The surface that this nanobody covers on its target, a DUF5062 domain-containing protein from Gammaproteobacteria, is formed by helices and a connecting loop. It combines a hydrophobic patch with acidic, basic and hydroxyl-bearing side chains.

Target sequence: MKKIKHEAQLLKKALQIGEQYARKRGFATFDEGTSNKVKIECIYRLLVEDKVLVPLAVDKEDGPNMKHKLVLWIHKQLPEGHPLLQD

Starting nanobody: QVQLVESGGGSVQAGGSLRLSCAASGSISSILVMGWYRQAPGKQRELVAAITWSGFTDYADFVKGRFTISRDNAKNTVYLQMNSLKPEDTAVYYCKAVARISSSGPRYRNYWGQGTQVTVSS

Predicted starting complex, target first:
Amino acid sequence: MKKIKHEAQLLKKALQIGEQYARKRGFATFDEGTSNKVKIECIYRLLVEDKVLVPLAVDKEDGPNMKHKLVLWIHKQLPEGHPLLQD
Amino acid sequence: QVQLVESGGGSVQAGGSLRLSCAASGSISSILVMGWYRQAPGKQRELVAAITWSGFTDYADFVKGRFTISRDNAKNTVYLQMNSLKPEDTAVYYCKAVARISSSGPRYRNYWGQGTQVTVSS
């Protein structure tokens, strides 16, 4: 697994953008107090079903790996020179 | 289409227990999350508990370990075991599912049950 700097900040952005993505596709917004674990799985599965992400293998489909998929999803979308891409 | 049918509501004395069930039926291709909300008269509807397909759970702070959500994925059914009930728990309890149906394409939608009354007397 590739080492990613700023993983926590990238996850925060991934959840933010993922919620916007979900809203535009008719998925209801998450209620206040929804845990990150629930948000991560919901956004991950939505993106897989919309073919935005290649699904994890069944034996690798756990919380940490779903989180990492979302982090990579955002990492690839940031413009070069973005502070979150820098060491 | 998707129908959510709640059962298990009723009246109990404070300190008692109830178990709510909610079965989802229809042309369902996937259910992302199911949960329970409640609404007392004059109050806003609030989350009680939610559970994902993988079994991750969220509980509202007022639950304080008294309620347990579980699901049977094979039956598209969610349960809410409610213990140590208080008069403050009196409300209409609604089941919610975030589901995708086979005939509507790739969109997930919210589906709600009609609600079941829970009354806890002192």

All structures and shifts in binding described here are computational predictions, and none has been observed experimentally. Residues are numbered sequentially along each chain, without an antibody numbering scheme. Each round makes a change in the binder and compares it with the incumbent, the best design so far.

Round 1 introduces p.Ser54Asn in CDR2, and computed binding goes down. The binder's serine hydrogen-bonds to target Glu41 and Arg45, with a backbone bond to Glu41 as well. The asparagine variant cannot be placed reliably on the target. Its amide can also form hydrogen bonds, so the difficulty may be its greater bulk.

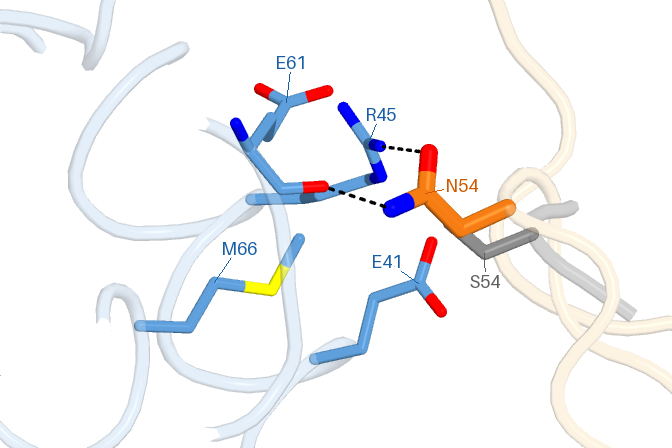
Close-up of p.Ser54Asn with target Glu41, Arg45, Glu61 and Met66, showing the old side chain in gray, the new one in orange and target residues in blue. The close-ups each come from a single predicted structure, whose polar contacts are dashed; a bond that most other predictions lack is treated as absent in the text.

In round 2, the CDR3 change p.Tyr108Arg is predicted to destabilize the complex severely. Tyrosine rests against target Phe27 and Leu46 while hydrogen-bonding to Glu49. With arginine, no dependable binding mode emerges. A flexible cation might suit the glutamate, but is probably a poor substitute for a broad ring on the hydrophobic patch.

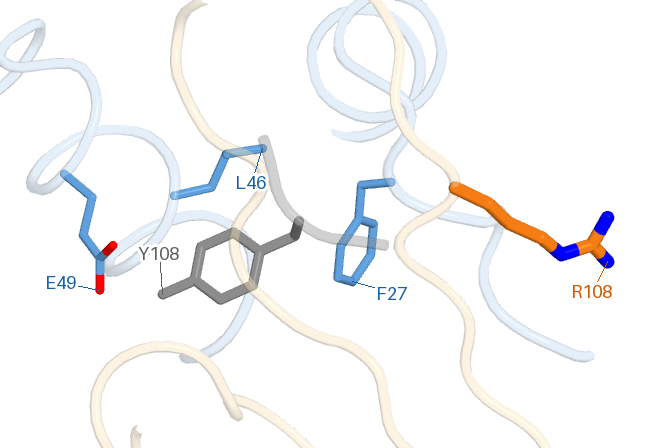
The p.Tyr108Arg variant laid onto the earlier pose, with target Phe27, Leu46 and Glu49.

Round 3 brings p.Asp58Leu in CDR2, which underperforms badly in silico. Aspartate lies against target Thr34, Ser35 and Val38, hydrogen-bonding to both the backbone and side chain of Ser35. Leucine cannot accept these bonds, which likely explains why the variant's position on the target becomes uncertain.

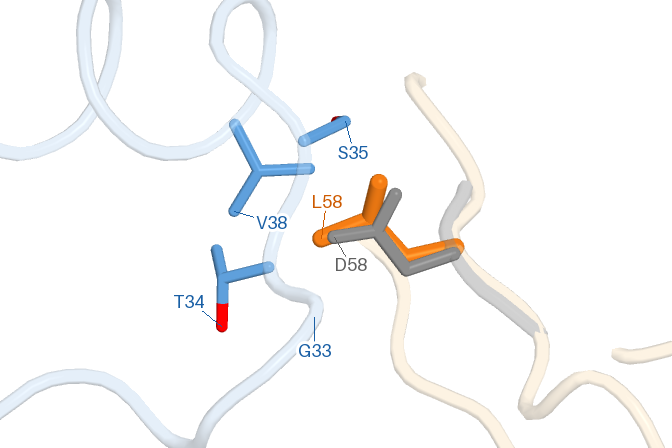
The p.Asp58Leu variant superimposed on the earlier pose, with target Gly33, Thr34, Ser35 and Val38.

With p.Thr57Ala in round 4, computed binding holds about level. This CDR2 threonine only grazes target Ser35 and Val38, and alanine makes no lasting contact, so little seems to be at stake. Elsewhere, binder Arg100 comes near the similarly charged target Arg25. The starting design remains the incumbent.

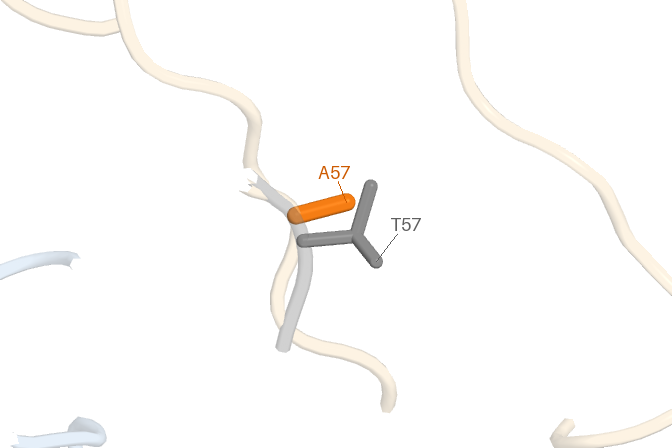
Close-up of p.Thr57Ala, with no target residue near enough to be drawn.

Round 5 tests p.Trp53Arg in CDR2, and computed binding goes up. Tryptophan merely brushes target Glu41 and Arg45, whereas arginine lies along Arg45 and forms a salt bridge with Glu49. The closer fit apparently outweighs the repulsion between the arginines and some losses elsewhere: binder Arg100 gives up its packing on target Glu49 and its salt bridge to Asp50, and binder Asn110 its packing on target Ala28. The variant becomes the incumbent.

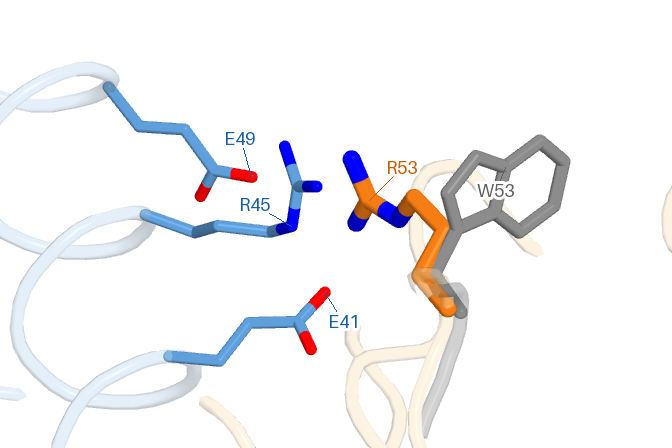
Close-up of p.Trp53Arg with target Glu41, Arg45 and Glu49.

At the same position, p.Arg53Lys in round 6 performs about equally in silico. Lysine still leans on target Arg45 but lacks the bridge to Glu49, and binder Pro106 loses contact with target Arg25. The tie suggests that a long, basic side chain resting on Arg45 matters more than that particular salt bridge. Arginine stays.

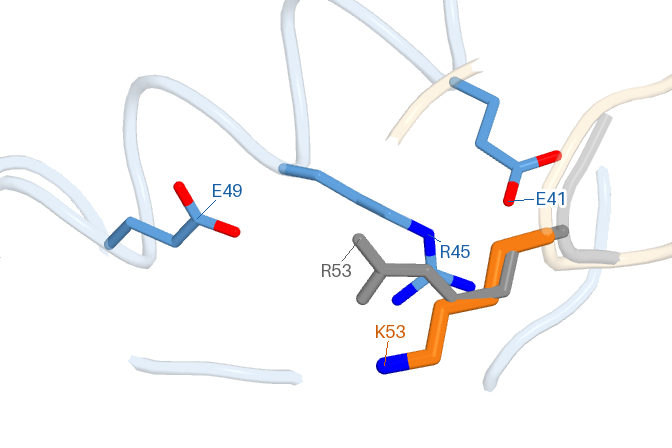
Close-up of p.Arg53Lys with target Glu41, Arg45 and Glu49.

Round 7, p.Ser54Gly, is predicted to leave the stability of the complex essentially unchanged. Glycine keeps the backbone hydrogen bond to target Glu41 and loses the hydroxyl's bonds to Glu41 and Arg45. Possibly in compensation, binder Leu32 gains packing on target Leu46, and binder Tyr108 on target Glu49. Taken with the asparagine result, this implies that smallness counts for more here than side-chain hydrogen bonding. Serine is retained.

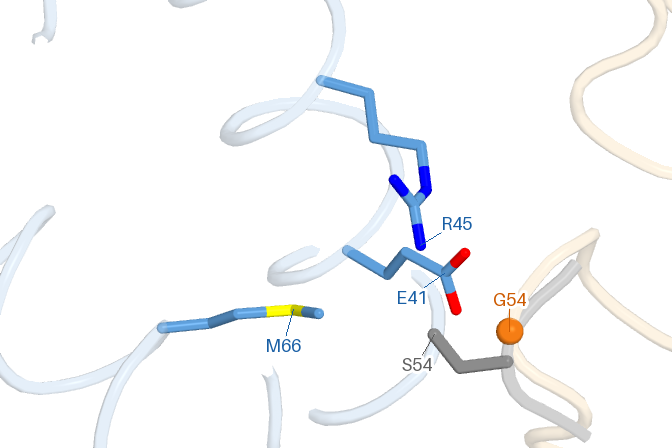
Close-up of p.Ser54Gly with target Glu41, Arg45 and Met66.

In round 8, the CDR1 change p.Val33Leu outperforms the incumbent in silico. Valine touches target Cys42 in the starting design but has no persistent contact in the incumbent. Leucine reaches both Val38 and Cys42, so its extra length plausibly fills a hydrophobic gap. Binder Arg100 also recovers its salt bridge to target Asp50, while binder Lys96 loses one to target Asp31. Leu33 is carried forward with Arg53.

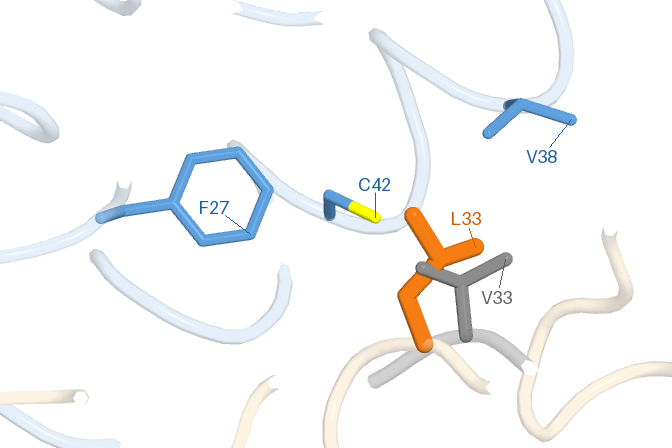
Close-up of p.Val33Leu with target Phe27, Val38 and Cys42.

Computed binding hardly moves with p.Gly105Asn in round 9. Neither residue at this CDR3 position engages the target consistently, so the added amide presumably has nothing to gain or disturb. The incumbent keeps its glycine.

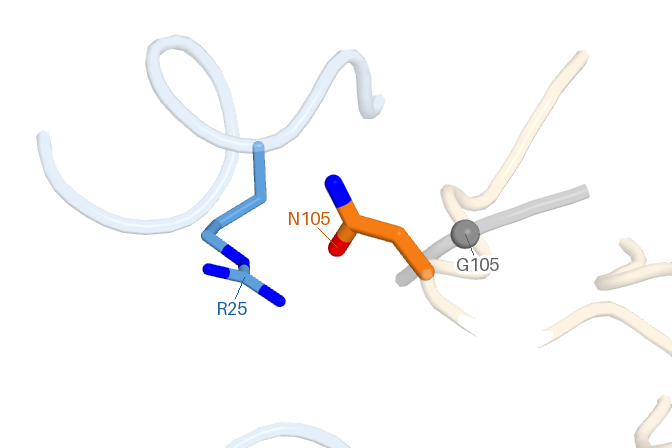
Close-up of p.Gly105Asn with target Arg25.

Round 10 makes p.Thr52Arg in CDR2, and computed binding goes down steeply. Threonine fits against target Val38 and Glu41 and hydrogen-bonds to the latter. The arginine variant finds no well-defined placement. Although its charge complements the glutamate, it is probably too long for a site so close to the helix.

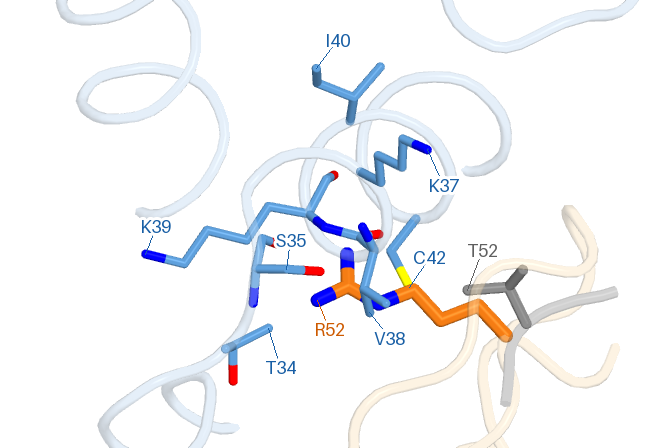
The p.Thr52Arg variant laid onto the earlier pose, with target residues including Lys37, Val38 and Cys42.

The CDR1 change of round 11, p.Ser30Tyr, is predicted to destabilize the complex. Serine's hydrogen bond to target Glu49 gives way to a ring packed on Arg45. Binder Leu32 gains contact with target Cys42, but binder Arg53 loses its contacts with both Arg45 and Glu49. The tyrosine seems to displace a useful neighbor, and it is not kept.

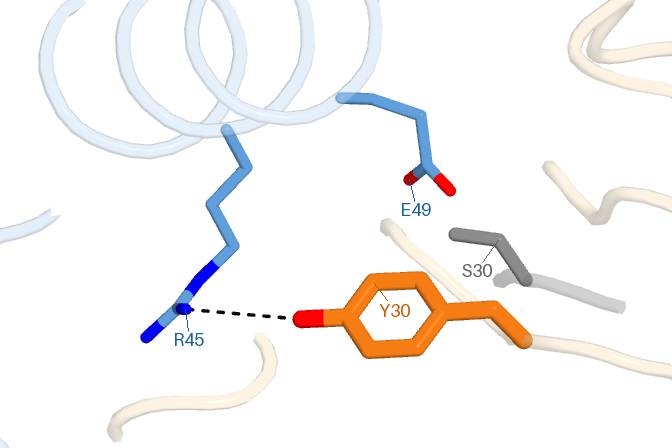
Close-up of p.Ser30Tyr with target Arg45 and Glu49.

In round 12, p.Lys96Leu at the base of CDR3 underperforms by a wide margin in silico. Lysine makes only glancing contact with target Asp31, and leucine has no stable partner. Binder Tyr108 loses a backbone-to-backbone hydrogen bond with target Arg25, while binder Leu32 gains packing on target Cys42. These shifts hardly account for so large a drop. Lysine may support the loop's shape or offset the nearby negative charge.

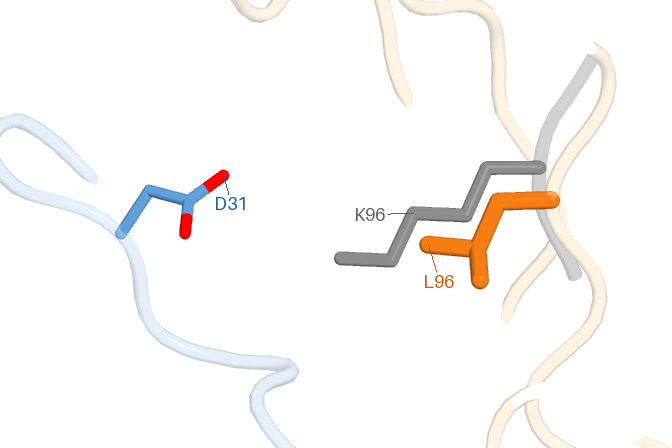
Close-up of p.Lys96Leu with target Asp31.

Round 13 applies p.Asp58Asn, and computed binding goes down. Asparagine preserves the packing on target Thr34 and the bond to the Ser35 backbone, but loses the side-chain bond to Ser35 and the packing on Ser35 and Val38. Salt bridges from binder Arg53 to target Glu49 and from binder Arg100 to target Asp50 also disappear. Together with the leucine result, this suggests that a neutral amide does only part of the carboxylate's job.

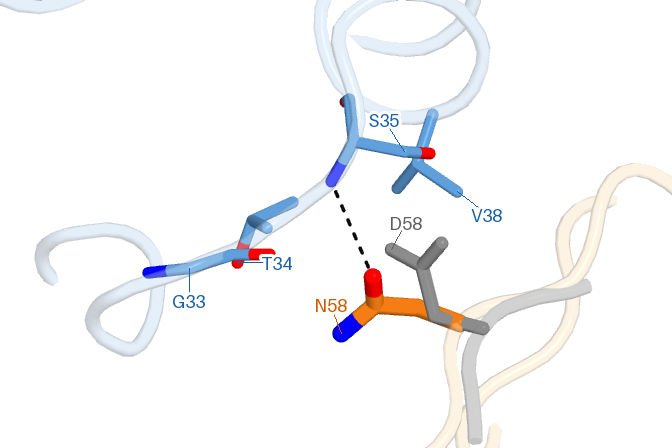
Close-up of p.Asp58Asn with target Gly33, Thr34, Ser35 and Val38.

In round 14, p.Val98Pro in CDR3 is predicted to stabilize the complex. Proline packs on target Phe27 just as valine does, and the new contacts arise in CDR1: binder Leu32 now meets target Cys42 and Leu46, and binder Leu33 meets target Phe27. Proline's constrained backbone may help seat the neighboring loop on the hydrophobic patch. This variant takes over as the incumbent.

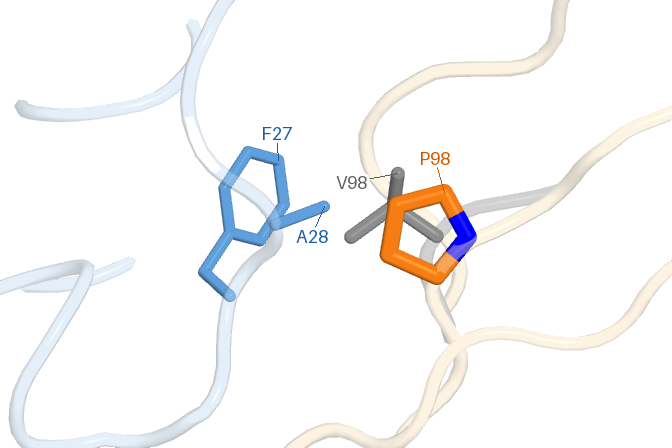
Close-up of p.Val98Pro with target Phe27 and Ala28.

With p.Tyr108His in round 15, computed binding goes down sharply. Histidine retains the backbone bond to target Arg25 and the packing on Phe27, but not tyrosine's contacts with Gly26 and Leu46 or its hydrogen bond to Glu49. The CDR1 contacts gained with Pro98 vanish too. Like arginine, the smaller ring appears unable to cover the patch and reach the glutamate at once.

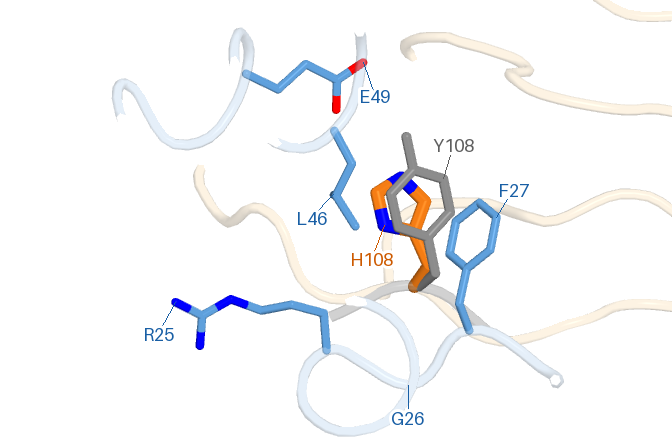
Close-up of p.Tyr108His with target Arg25, Gly26, Phe27, Leu46 and Glu49.

Round 16 tries p.Asn110Arg in CDR3, which underperforms heavily in silico. Asparagine only skims target Ala28, yet replacing it leaves the complex without a reliable arrangement. So light a contact does not explain the result.

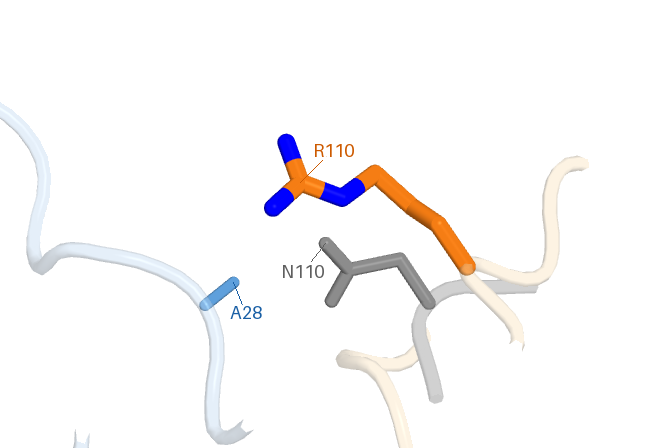
The p.Asn110Arg variant superimposed on the earlier pose, with target Ala28.

In round 17, p.Asn110Gly is predicted to destabilize the complex greatly. The faint contact with target Ala28 again offers little explanation, and the variant cannot be positioned with any certainty. Since both a large side chain and none at all fare poorly, crowding alone is an unlikely cause, and asparagine may help shape CDR3.

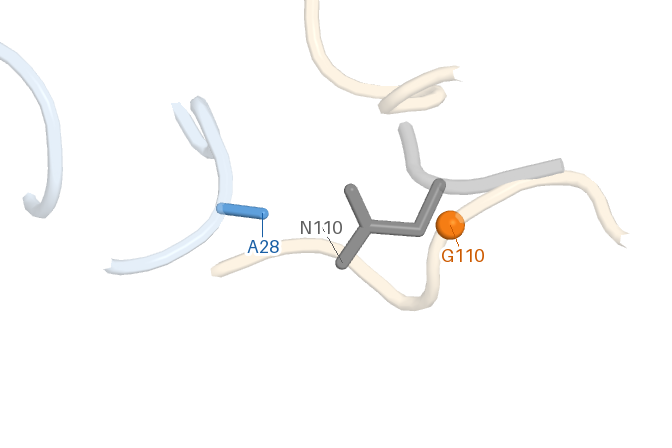
The p.Asn110Gly variant laid onto the earlier pose, with target Ala28.

The best design overall is the incumbent from round 14, p.Val33Leu+p.Trp53Arg+p.Val98Pro. It far outperforms the starting nanobody in silico, and its interface is predicted with confidence.

Final nanobody: QVQLVESGGGSVQAGGSLRLSCAASGSISSILLMGWYRQAPGKQRELVAAITRSGFTDYADFVKGRFTISRDNAKNTVYLQMNSLKPEDTAVYYCKAPARISSSGPRYRNYWGQGTQVTVSS

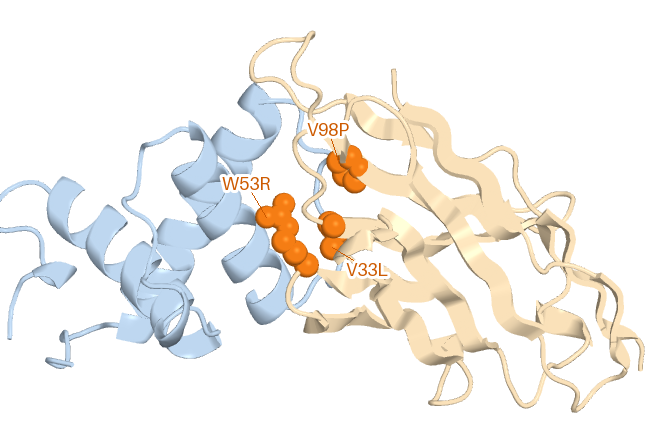
The whole final complex, with the target in pale blue, the binder in pale orange and the side chains that differ from the start as orange spheres.

Against this target, the predictions favor close hydrophobic coverage of Phe27, Phe30, Val38, Cys42 and Leu46. The binder supplies it with leucines at 32 and 33, proline at 98 and tyrosine at 108, whose hydroxyl also reaches target Glu49. Around that core they favor a compact threonine at 52 and serine or glycine at 54 beside target Glu41, a long basic side chain at 53 along target Arg45, serine at 30 facing target Glu49, and aspartate at 58 bonded to target Ser35. Binder Tyr37 on target Asp31, Phe56 on target Lys37 and Glu41, and Arg100 on target Glu49 and Asp50 also line the modelled interface, though no change tests them.

Binder positions 57 and 105 tolerate the substitutions tried, without predicted gain. The predictions argue against added bulk at 30, 52 or 54, against removing the carboxylate at 58 or the tyrosine at 108, and against treating Lys96 and Asn110 as free to change simply because they make so little contact with the target.